# Side-chain replacements in an antibody Fv modelled against a DUF721 protein

The target was a DUF721 domain-containing protein from an Actinomycetota bacterium, and the sequence used may represent only one domain of it.

Target sequence: MKRVVTDFGDNGAMYAIHERWDEAVGSAISQHCRPRRLSKGELLVEVDHPGWATEVQYLEQDLLAKLVQLHPELDLRGIKVQVKRS

Starting antibody Fv: VH: QVQLVQSGAEVKKPGASVKVSCKASGYTFTNSKINWVRQATGQGLEWMGGMIVKKGTTGYAQKFQGRVTMTTNTAISTAYMELSSLRSEDTAVYYCVRALVSIGNGLLPIYLAPWGQGTLVTVSS VL: QSVLTQPPSASGTPGQRVTISCSGSSSNIGIMSVSWYQQLPGTAPKLLIYSNNKRASGVPDRFSGSKSGTSASLAIGGLQSEDEADYYCAARDFGVPFAWVFGGGTRLTVL

Co-folded model of the target and the binder:
């Protein structure tokens, strides 16, 4: 079996994630939750309300599974959640 | 083929504790969100609490806080709900149920399936 | 007391269309998907409708769901005697961690 190695920089991976974000989370969630930064396989998701932080954390494994399905070439391993400072 | 099979009926005296088991099969147990819902005879469904198995985190309904404990044994794909200081009004059928996010687009299509068959707990002197 | 409000009962005759309402708030039905459960006497609840309006596998197409604002509705067309059951709406609540909220249930009688 051949191992496919995809050489994305973090900016290229973030572009790919942004392109299909609404598909991953749905339009309602995407209005309140945005991908911010990818570092060492951990995607930081920024939310605009503590209630959305709770909900994204509740759905963390499901979000990760959808992102892995949408972006099989990325080495996504986890989700972190941060509430946006205003 | 995804199944939740619960332990059998129990009869308890007031003040005792009960621990109901819920064995999962047909999927990767650590990816599950397990919830416990009870129903007294002739009454509606009442959410007691839930767990994100992989993280080991729990959330309990305020009514049961301090009396309920939800745990798992991942080696045997089993969830547990323990209710202490039992009273006669705790007589009910106790269900375990998985919360599942739909495969399609988005994260909001989340629903409860499958349900365990239920465990009757009777609290009487 | 249930967080979601359903009528306690509903009735119809065979062949009729019956609608069961479910009223919630902006923190549950308003932003979360609604699911409906059928409970036949002596059995566990069974998923009927998910994602507001999608039928679970094996559910006849005479069952349909809808959502508008903070309210949801289950409609049963071509009512049959086997539809006599209790029906529950459910949703997640945005403001309560882990929580599922249920309607109080509607007992449907087929006359």
């Amino acid at each position: 079996m051949k191992r496919v190695v995809t050489d994305f920089g973090d900016n290229g991976a973030m572009y790919a994630i942004h392109e299909r974000w609404d598909e991953a989370v749905g339009s309602a969630i995407s209005q309140h939750c945005r991908p911010r930064r990818l570092s060492k396989g951990e995607l930081l998701v920024e939310v605009d309300h503590p209630g959305w932080a709770t909900e994204v954390q509740y759905l963390e494994q499901d979000l990760l599974a959808k992102l892995v399905q949408l972006h099989p070439e990325l080495d996504l391993r986890g989700i972190k959640v941060q509430v946006k400072r205003s | 083929q995804v199944q939740l099979v619960q332990s059998g009926a129990e009869v308890k005296k007031p003040g005792a504790s009960v621990k109901v088991s819920c064995k999962a099969s047909g999927y990767t147990f650590t990816n599950s969100k397990i919830n416990w819902v009870r129903q007294a005879t002739g009454q509606g469904l009442e959410w007691m609490g839930g767990m994100i198995v992989k993280k080991g985190t729990t959330g309990y309904a305020q009514k049961f806080q301090g009396r309920v404990t939800m745990t798992t044994n991942t080696a045997i794909s089993t969830a547990y709900m323990e209710l202490s200081s039992l009273r006669s009004e705790d007589t009910a059928v106790y269900y375990c149920v998985r919360a599942l996010v739909s495969i399609g687009n988005g994260l909001l299509p989340i629903y409860l399936a499958p349900w365990g068959q239920g465990t009757l707990v009777t609290v009487s002197s | 007391q249930s967080v979601l409000t359903q009528p306690p009962s509903a009735s119809g005759t065979p062949g009729q269309r019956v609608t069961i309402s479910c009223s919630g708030s902006s923190s549950n039905i308003g932003i979360m998907s609604v699911s409906w459960y059928q409970q036949l006497p002596g059995t566990a609840p069974k998923l009927l409708i998910y994602s507001n309006n999608k039928r679970a596998s094996g559910v006849p197409d005479r069952f349909s769901g809808s959502k508008s604002g903070t309210s949801a509705s289950l409609a049963i067309g071509g009512l049959q005697s086997e539809d006599e059951a209790d029906y529950y709406c459910a949703a997640r609540d945005f403001g309560v961690p882990f929580a599922w909220v249920f309607g109080g249930g509607t007992r449907l009688t087929v006359l």

The site was largely helical and comprised two stretches, Glu23 to Ile29 and His49 to Lys66, in which hydrophobic and aromatic side chains lay among charged ones. Target residues carry no prefix here, whereas H: and L: mark the binder's heavy and light chains, each numbered sequentially.

All structures and outcomes came from computational prediction, and nothing was measured in the laboratory. Each mutant was built on, and compared with, the running best, initially the starting Fv.

## H:Leu107Ile/H:Tyr111Gly

The model estimated that H:Leu107Ile/H:Tyr111Gly diminished binding. In CDR-H3, H:Leu107 had packed against Val25, Ile29, Leu59, Asp62, Leu63 and Lys66 and formed a backbone hydrogen bond with Val25. Isoleucine retained only Leu59, Asp62 and Lys66, although H:Val101 and H:Pro109 gained contact with Leu59. Position H:111 made no steady contact in either form, but glycine there may have loosened the loop, so neither replacement could be singled out.

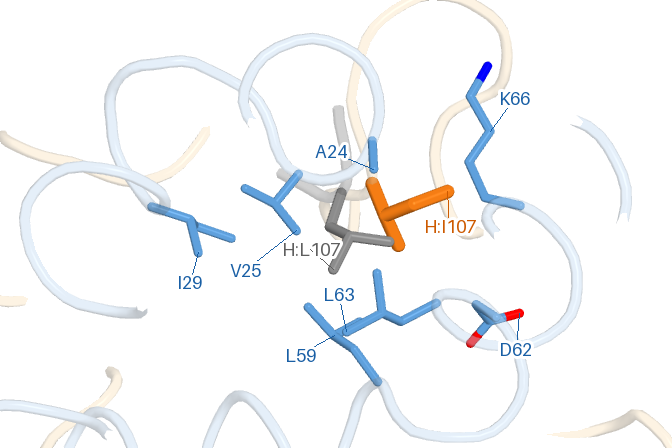
H:Leu107Ile near Val25, Ile29, Leu59, Asp62, Leu63 and Lys66, with the old side chain gray, the new one orange and target residues blue. These views use one predicted model apiece and draw its polar contacts as dashes; the discussion ignores those that don't recur across predictions.

## H:Val101Gly

H:Val101Gly was followed by a severe impairment of predicted binding. The CDR-H3 valine had rested against Asp62, and the mutant could not be placed on the target with confidence. Glycine probably both removed that packing and made the loop more flexible.

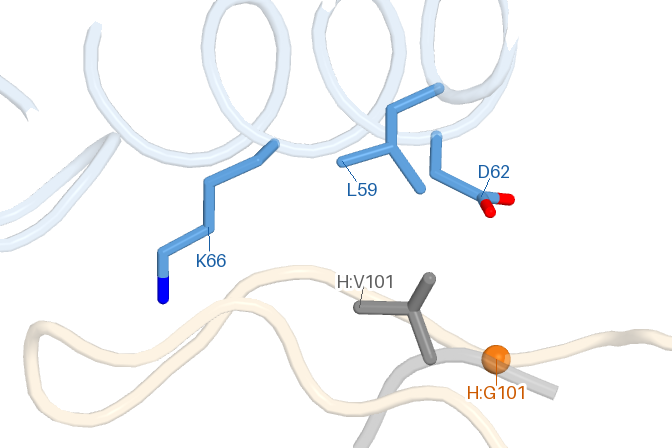
H:Val101Gly with Leu59, Asp62 and Lys66.

## H:Leu107Asp

Introducing H:Leu107Asp improved predicted binding, and this mutant became the running best. Aspartate gave up the leucine's contacts and instead hydrogen-bonded to the backbone of Ser27, while neighbouring H:Leu108 picked up Val25 and Leu63. Carboxylates readily accept hydrogen bonds from exposed backbone amides, so the loop may have gained a polar anchor while its next residue covered part of the vacated surface.

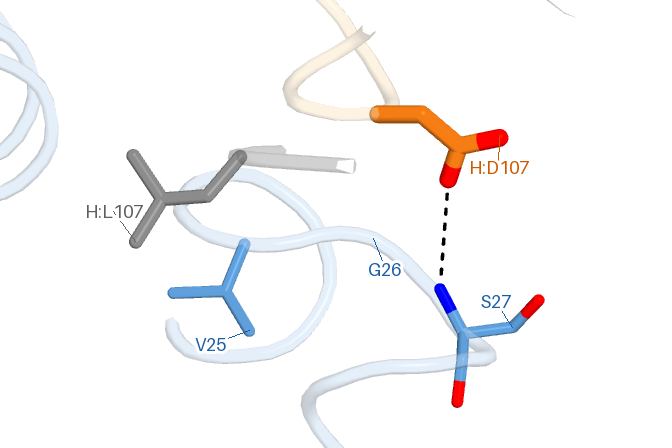
H:Leu107Asp with Val25, Gly26 and Ser27, the old binder superposed on the new pose.

## H:Asp107Val

H:Asp107Val likely made the Fv a looser binder than the running best. Valine's side chain could not form the hydrogen bond to Ser27, and the residue found no other steady contact. This supported a polar role for the position.

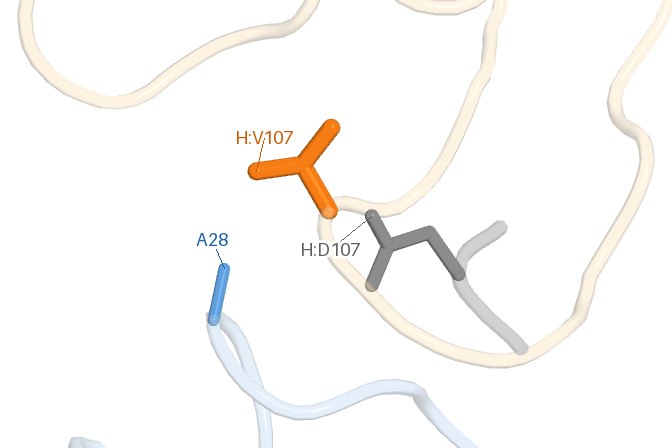
H:Asp107Val with Ala28, the old binder superposed on the new pose.

## H:Ala99Leu/H:Ile103Leu

Predicted binding rose with H:Ala99Leu/H:Ile103Leu, and both CDR-H3 replacements were carried forward. H:Leu99 packed against Tyr58, which alanine had only grazed, and H:Leu103 reached Asp62 and Leu63 as well as the isoleucine's partner, Lys66. H:Val101 and H:Ile110 gained Leu59, and L:Phe94 gained Glu55, while H:Leu108 left Val25 and Leu63 and H:Ile110 left Tyr58. Better packing along this helix was a plausible cause, but the two contributions were not separated.

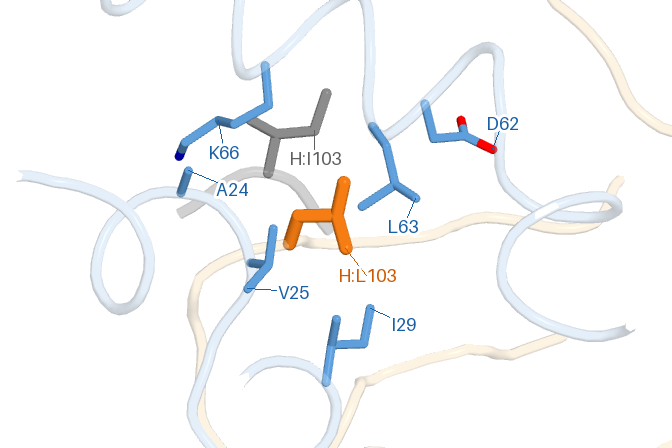
H:Ile103Leu with Ala24, Val25, Ile29, Asp62, Leu63 and Lys66, the old binder superposed on the new pose.

## H:Ile52Gly

Against the running best, H:Ile52Gly was predicted to be much weaker. The CDR-H2 isoleucine had packed against Tyr58, whereas glycine made no steady contact. H:Val101 also lost Leu59, and the L:Gly95 backbone lost its hydrogen bonds to Thr54 and Glu55. Support at Tyr58 therefore seemed to help seat both chains.

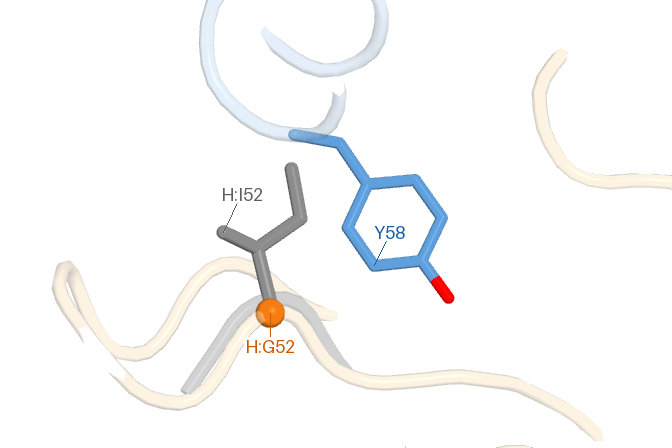
H:Ile52Gly with Tyr58, the old binder superposed on the new pose.

## H:Lys55Arg/H:Gly104Asn

By the model's estimate, H:Lys55Arg/H:Gly104Asn reduced binding. Arginine preserved the CDR-H2 salt bridge to Glu60. In CDR-H3, asparagine hydrogen-bonded to Lys66, where glycine had merely brushed Glu23 and Ala24, but H:Leu103 lost Asp62. The added side chain may have disturbed the loop, although a cost from arginine could not be excluded.

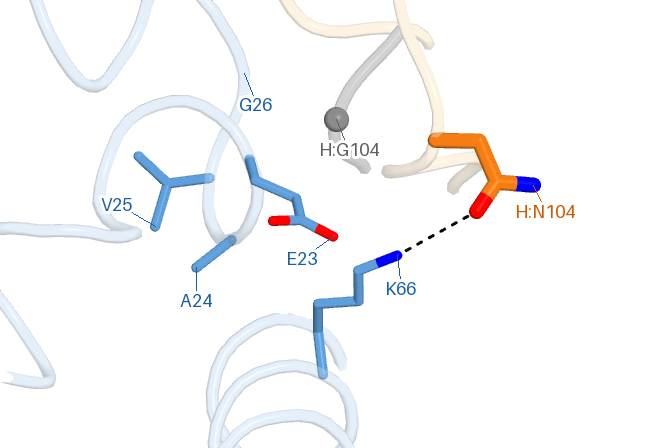
H:Gly104Asn with Glu23, Ala24, Val25, Gly26 and Lys66.

## L:Gly95Ala

The replacement L:Gly95Ala greatly impaired predicted binding. The CDR-L3 glycine had hydrogen-bonded through its backbone to Thr54 and Glu55, whereas alanine made no steady contact. L:Phe94 also lost Glu55, and new hydrogen bonds between H:Gly106 and Ser27 did not compensate. The loop probably benefited from glycine's small size or backbone freedom.

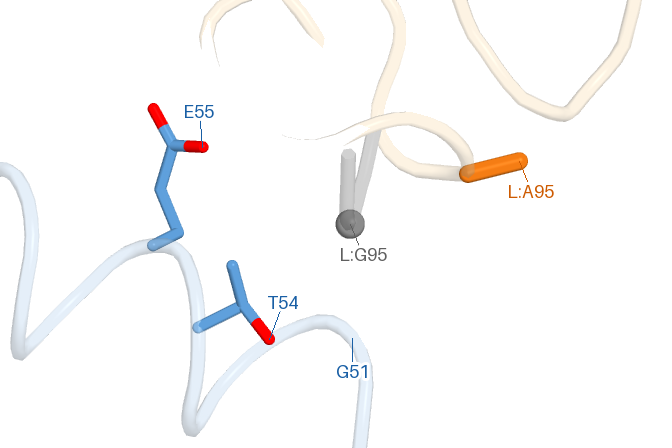
L:Gly95Ala with Gly51, Thr54 and Glu55.

## H:Lys33Tyr/H:Gly104Asn

Introducing H:Lys33Tyr/H:Gly104Asn brought a steep decline in predicted binding, and no reliable complex emerged. H:Lys33, in CDR-H1, had lain against Tyr58 and formed a salt bridge with Asp62, which neutral tyrosine could not reproduce. The asparagine had earlier been part of a milder decline, casting suspicion on the tyrosine, but neither replacement was tested alone.

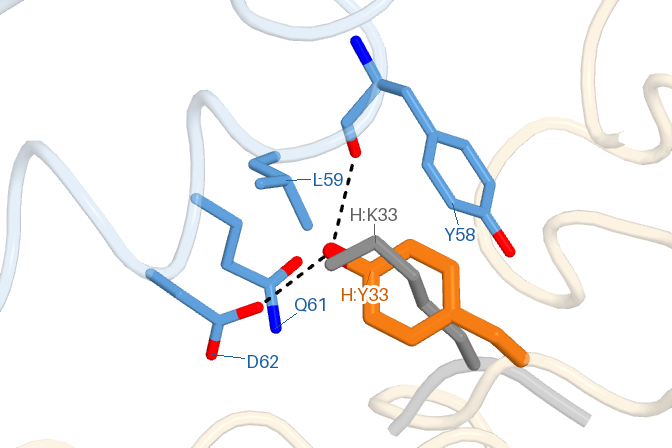
H:Lys33Tyr with Tyr58, Leu59, Gln61 and Asp62.

## L:Arg92Ala

L:Arg92Ala likely made the Fv a far looser binder, and its position on the target became uncertain. The CDR-L3 arginine had formed a salt bridge with Glu55 and packed against Tyr58. Alanine had neither the charge nor the reach for these roles.

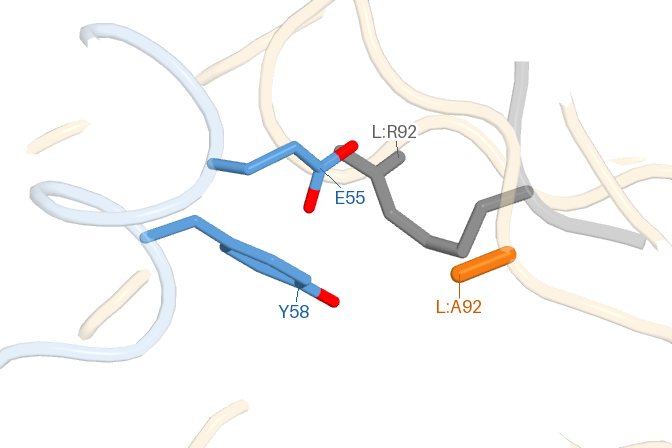
L:Arg92Ala with Glu55 and Tyr58.

## H:Val53Ile

Predicted binding stayed about level with H:Val53Ile, and the running best was retained. Neither residue at this CDR-H2 position touched the target steadily, which probably explained why an extra methylene mattered little.

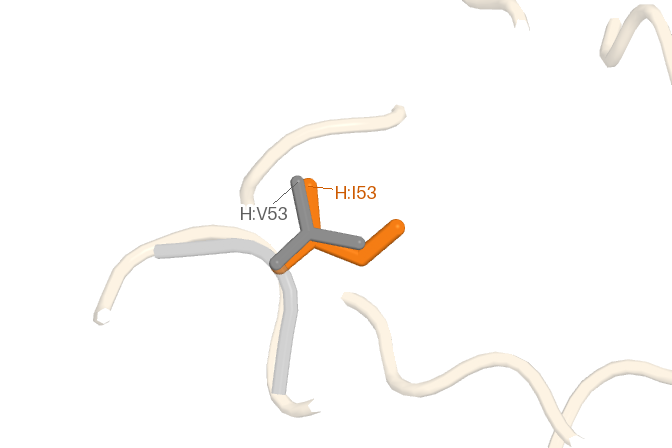
H:Val53Ile, with no target residue close enough to be drawn.

## L:Arg92Pro

Relative to the running best, L:Arg92Pro was computed to be far weaker. As with alanine, no dependable binding mode was found. The shared result pointed to the loss of arginine's interactions with Glu55 and Tyr58, without any need to invoke proline's rigidity.

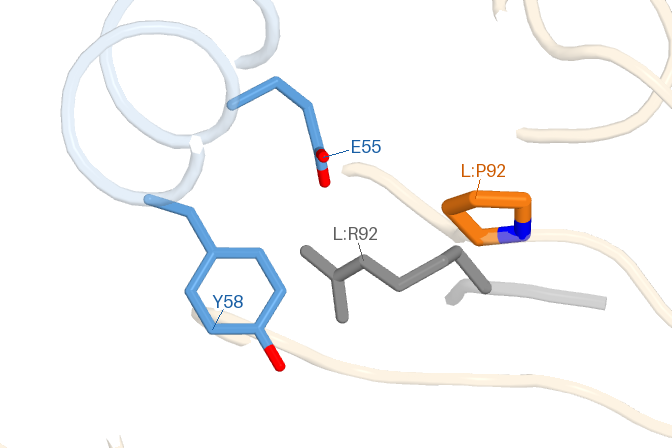
L:Arg92Pro with Glu55 and Tyr58.

## L:Asp93Pro

The model estimated that L:Asp93Pro greatly boosted binding, and the mutant became the running best. Both residues barely reached Glu55, so direct contacts did not explain the gain. Elsewhere, the H:Leu103 backbone gained a hydrogen bond to Lys66, and H:Asp107 settled against Ser27, again bonding to its backbone. H:Leu99 lost Tyr58, and L:Gly95 lost its bond to Thr54. Proline may have stiffened CDR-L3 in a useful shape, or relieved repulsion between aspartate and Glu55.

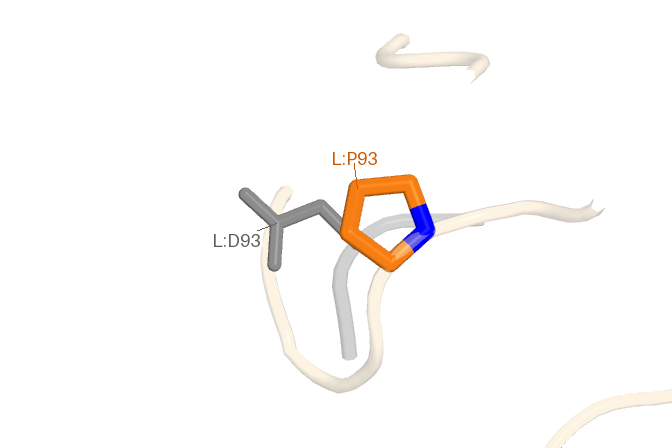
L:Asp93Pro, with no target residue close enough to be drawn.

## H:Gly104Arg/H:Leu108Phe

The CDR-H3 pair H:Gly104Arg/H:Leu108Phe impaired predicted binding. Arginine made only glancing contact with the like-charged Lys66. H:Leu108 had packed against Ala28, Ile29 and Trp52, whereas phenylalanine kept Ile29 and shifted to Leu59, Asp62 and Leu63. H:Leu99 regained Tyr58, but H:Val101 lost Leu59 and H:Leu103 lost Asp62 and Leu63. The ring may have displaced its neighbours, though arginine could also have contributed.

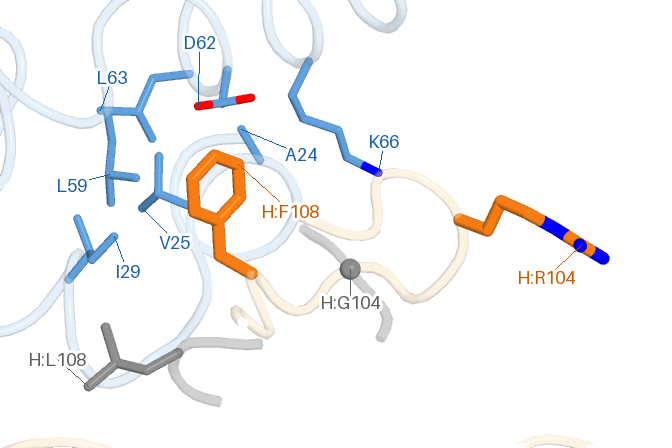
H:Gly104Arg/H:Leu108Phe with Ala24, Val25, Ile29, Leu59, Asp62, Leu63 and Lys66, the old binder superposed on the new pose.

## H:Leu103Ile/L:Val96Gly

Introducing H:Leu103Ile/L:Val96Gly caused a large decline in predicted binding. Isoleucine kept the leucine's contacts and added Val25, and L:96 lay at the fringe of the interface in both forms, so local contacts offered little explanation. H:Asp107, however, lost its hold on Ser27 and Ala28. Either isoleucine's branching or a more flexible CDR-L3 might have shifted the fit.

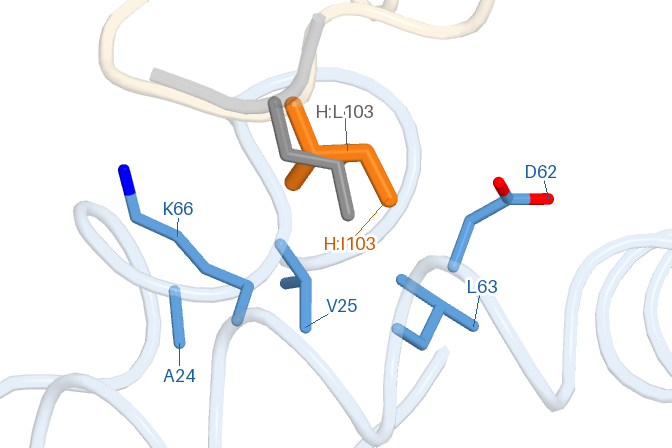
H:Leu103Ile with Ala24, Val25, Asp62, Leu63 and Lys66.

## H:Leu108Arg/L:Ile31Asn

H:Leu108Arg/L:Ile31Asn likely made the Fv a much looser binder. Arginine kept Ile29 and Trp52 and exchanged Ala28 for Leu59, placing a charge among hydrophobic residues. In CDR-L1, asparagine scarcely met Trp52, against which isoleucine had packed. H:Asp107 lost its hydrogen bonds to Ser27 and Ala28, although H:Gly106 bonded to Ser27. Both replacements made the surroundings of Trp52 more polar, and either could have been responsible.

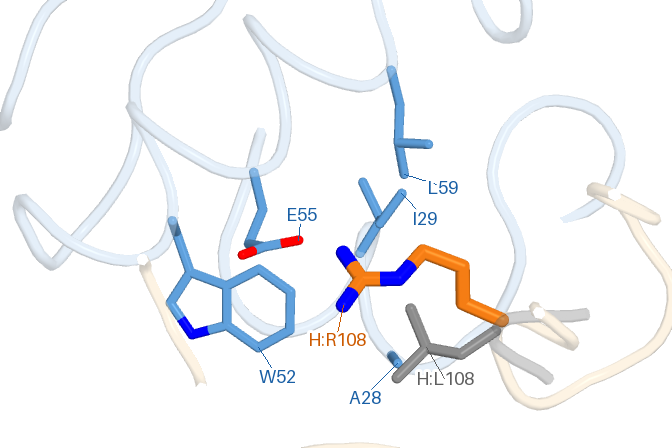
H:Leu108Arg with Ala28, Ile29, Trp52, Glu55 and Leu59.

## L:Gly95Asp

Predicted binding dropped with L:Gly95Asp. Aspartate kept the backbone hydrogen bond to Glu55, packed against Gly51 and hydrogen-bonded to Thr54. L:Phe94 lost His49, however, and H:Asp107 traded packing against Ser27 for a further hydrogen bond to it. Together with the alanine mutant, this suggested that a side chain here strained the loop, even when it made contacts of its own.

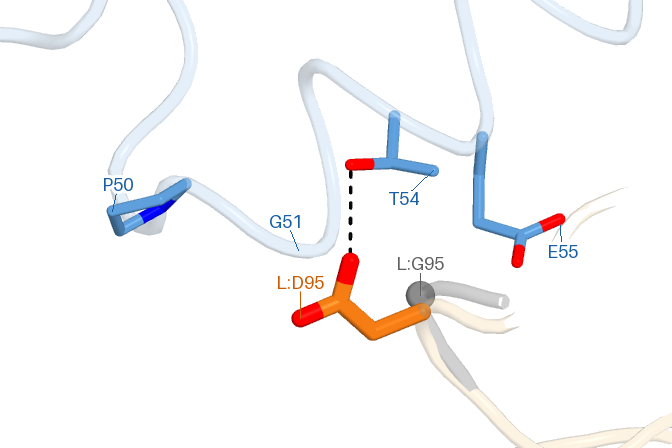
L:Gly95Asp with Pro50, Gly51, Thr54 and Glu55.

## The resulting design and what the target favored

The best design overall carried H:Ala99Leu/H:Ile103Leu/H:Leu107Asp/L:Asp93Pro. It had a confidently modelled interface and was predicted to bind far better than the starting Fv.

Final antibody Fv: VH: QVQLVQSGAEVKKPGASVKVSCKASGYTFTNSKINWVRQATGQGLEWMGGMIVKKGTTGYAQKFQGRVTMTTNTAISTAYMELSSLRSEDTAVYYCVRLLVSLGNGDLPIYLAPWGQGTLVTVSS VL: QSVLTQPPSASGTPGQRVTISCSGSSSNIGIMSVSWYQQLPGTAPKLLIYSNNKRASGVPDRFSGSKSGTSASLAIGGLQSEDEADYYCAARPFGVPFAWVFGGGTRLTVL

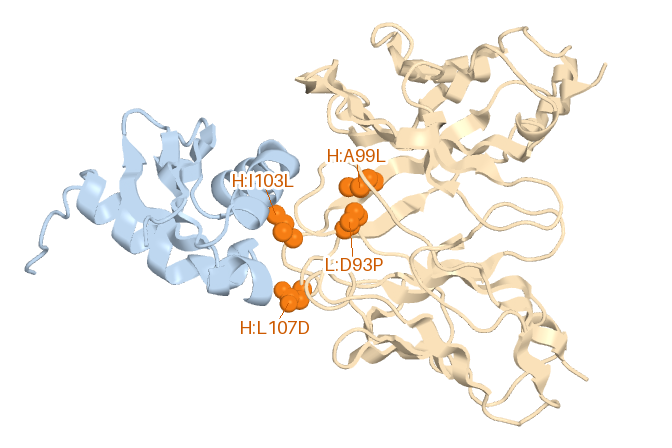
The final complex, with the target pale blue, the binder pale orange and side chains that differ from the start as orange spheres.

The predictions favored enclosing Tyr58 with H:Ile52, L:Phe98 and the long side chains of H:Lys33 and L:Arg92, and meeting the nearby acids with positive charge. L:Arg92 paired with Glu55, H:Lys33 with Asp62 and H:Lys55 with Glu60, the arginine having the clearest support. Medium-sized aliphatic residues suited the remaining helical surface: H:Val101 and H:Ile110 at Leu59, H:Leu103 at Asp62, Leu63 and Lys66, and H:Leu108 and L:Ile31 around Trp52, which L:Phe94 also covered.

At the Ser27 and Ala28 backbone, the predictions favored a hydrogen-bonding aspartate at H:107 over the hydrophobic residues tried. In CDR-L3 they favored proline at L:93 and glycine at L:95. They argued against truncating H:Val101 or H:Ile52, removing L:Arg92, or adding a side chain at L:95. Larger residues at H:104, an aromatic ring at H:33 or H:108, and polar residues beside Trp52 also appeared unfavorable, although these were tested only in double mutants.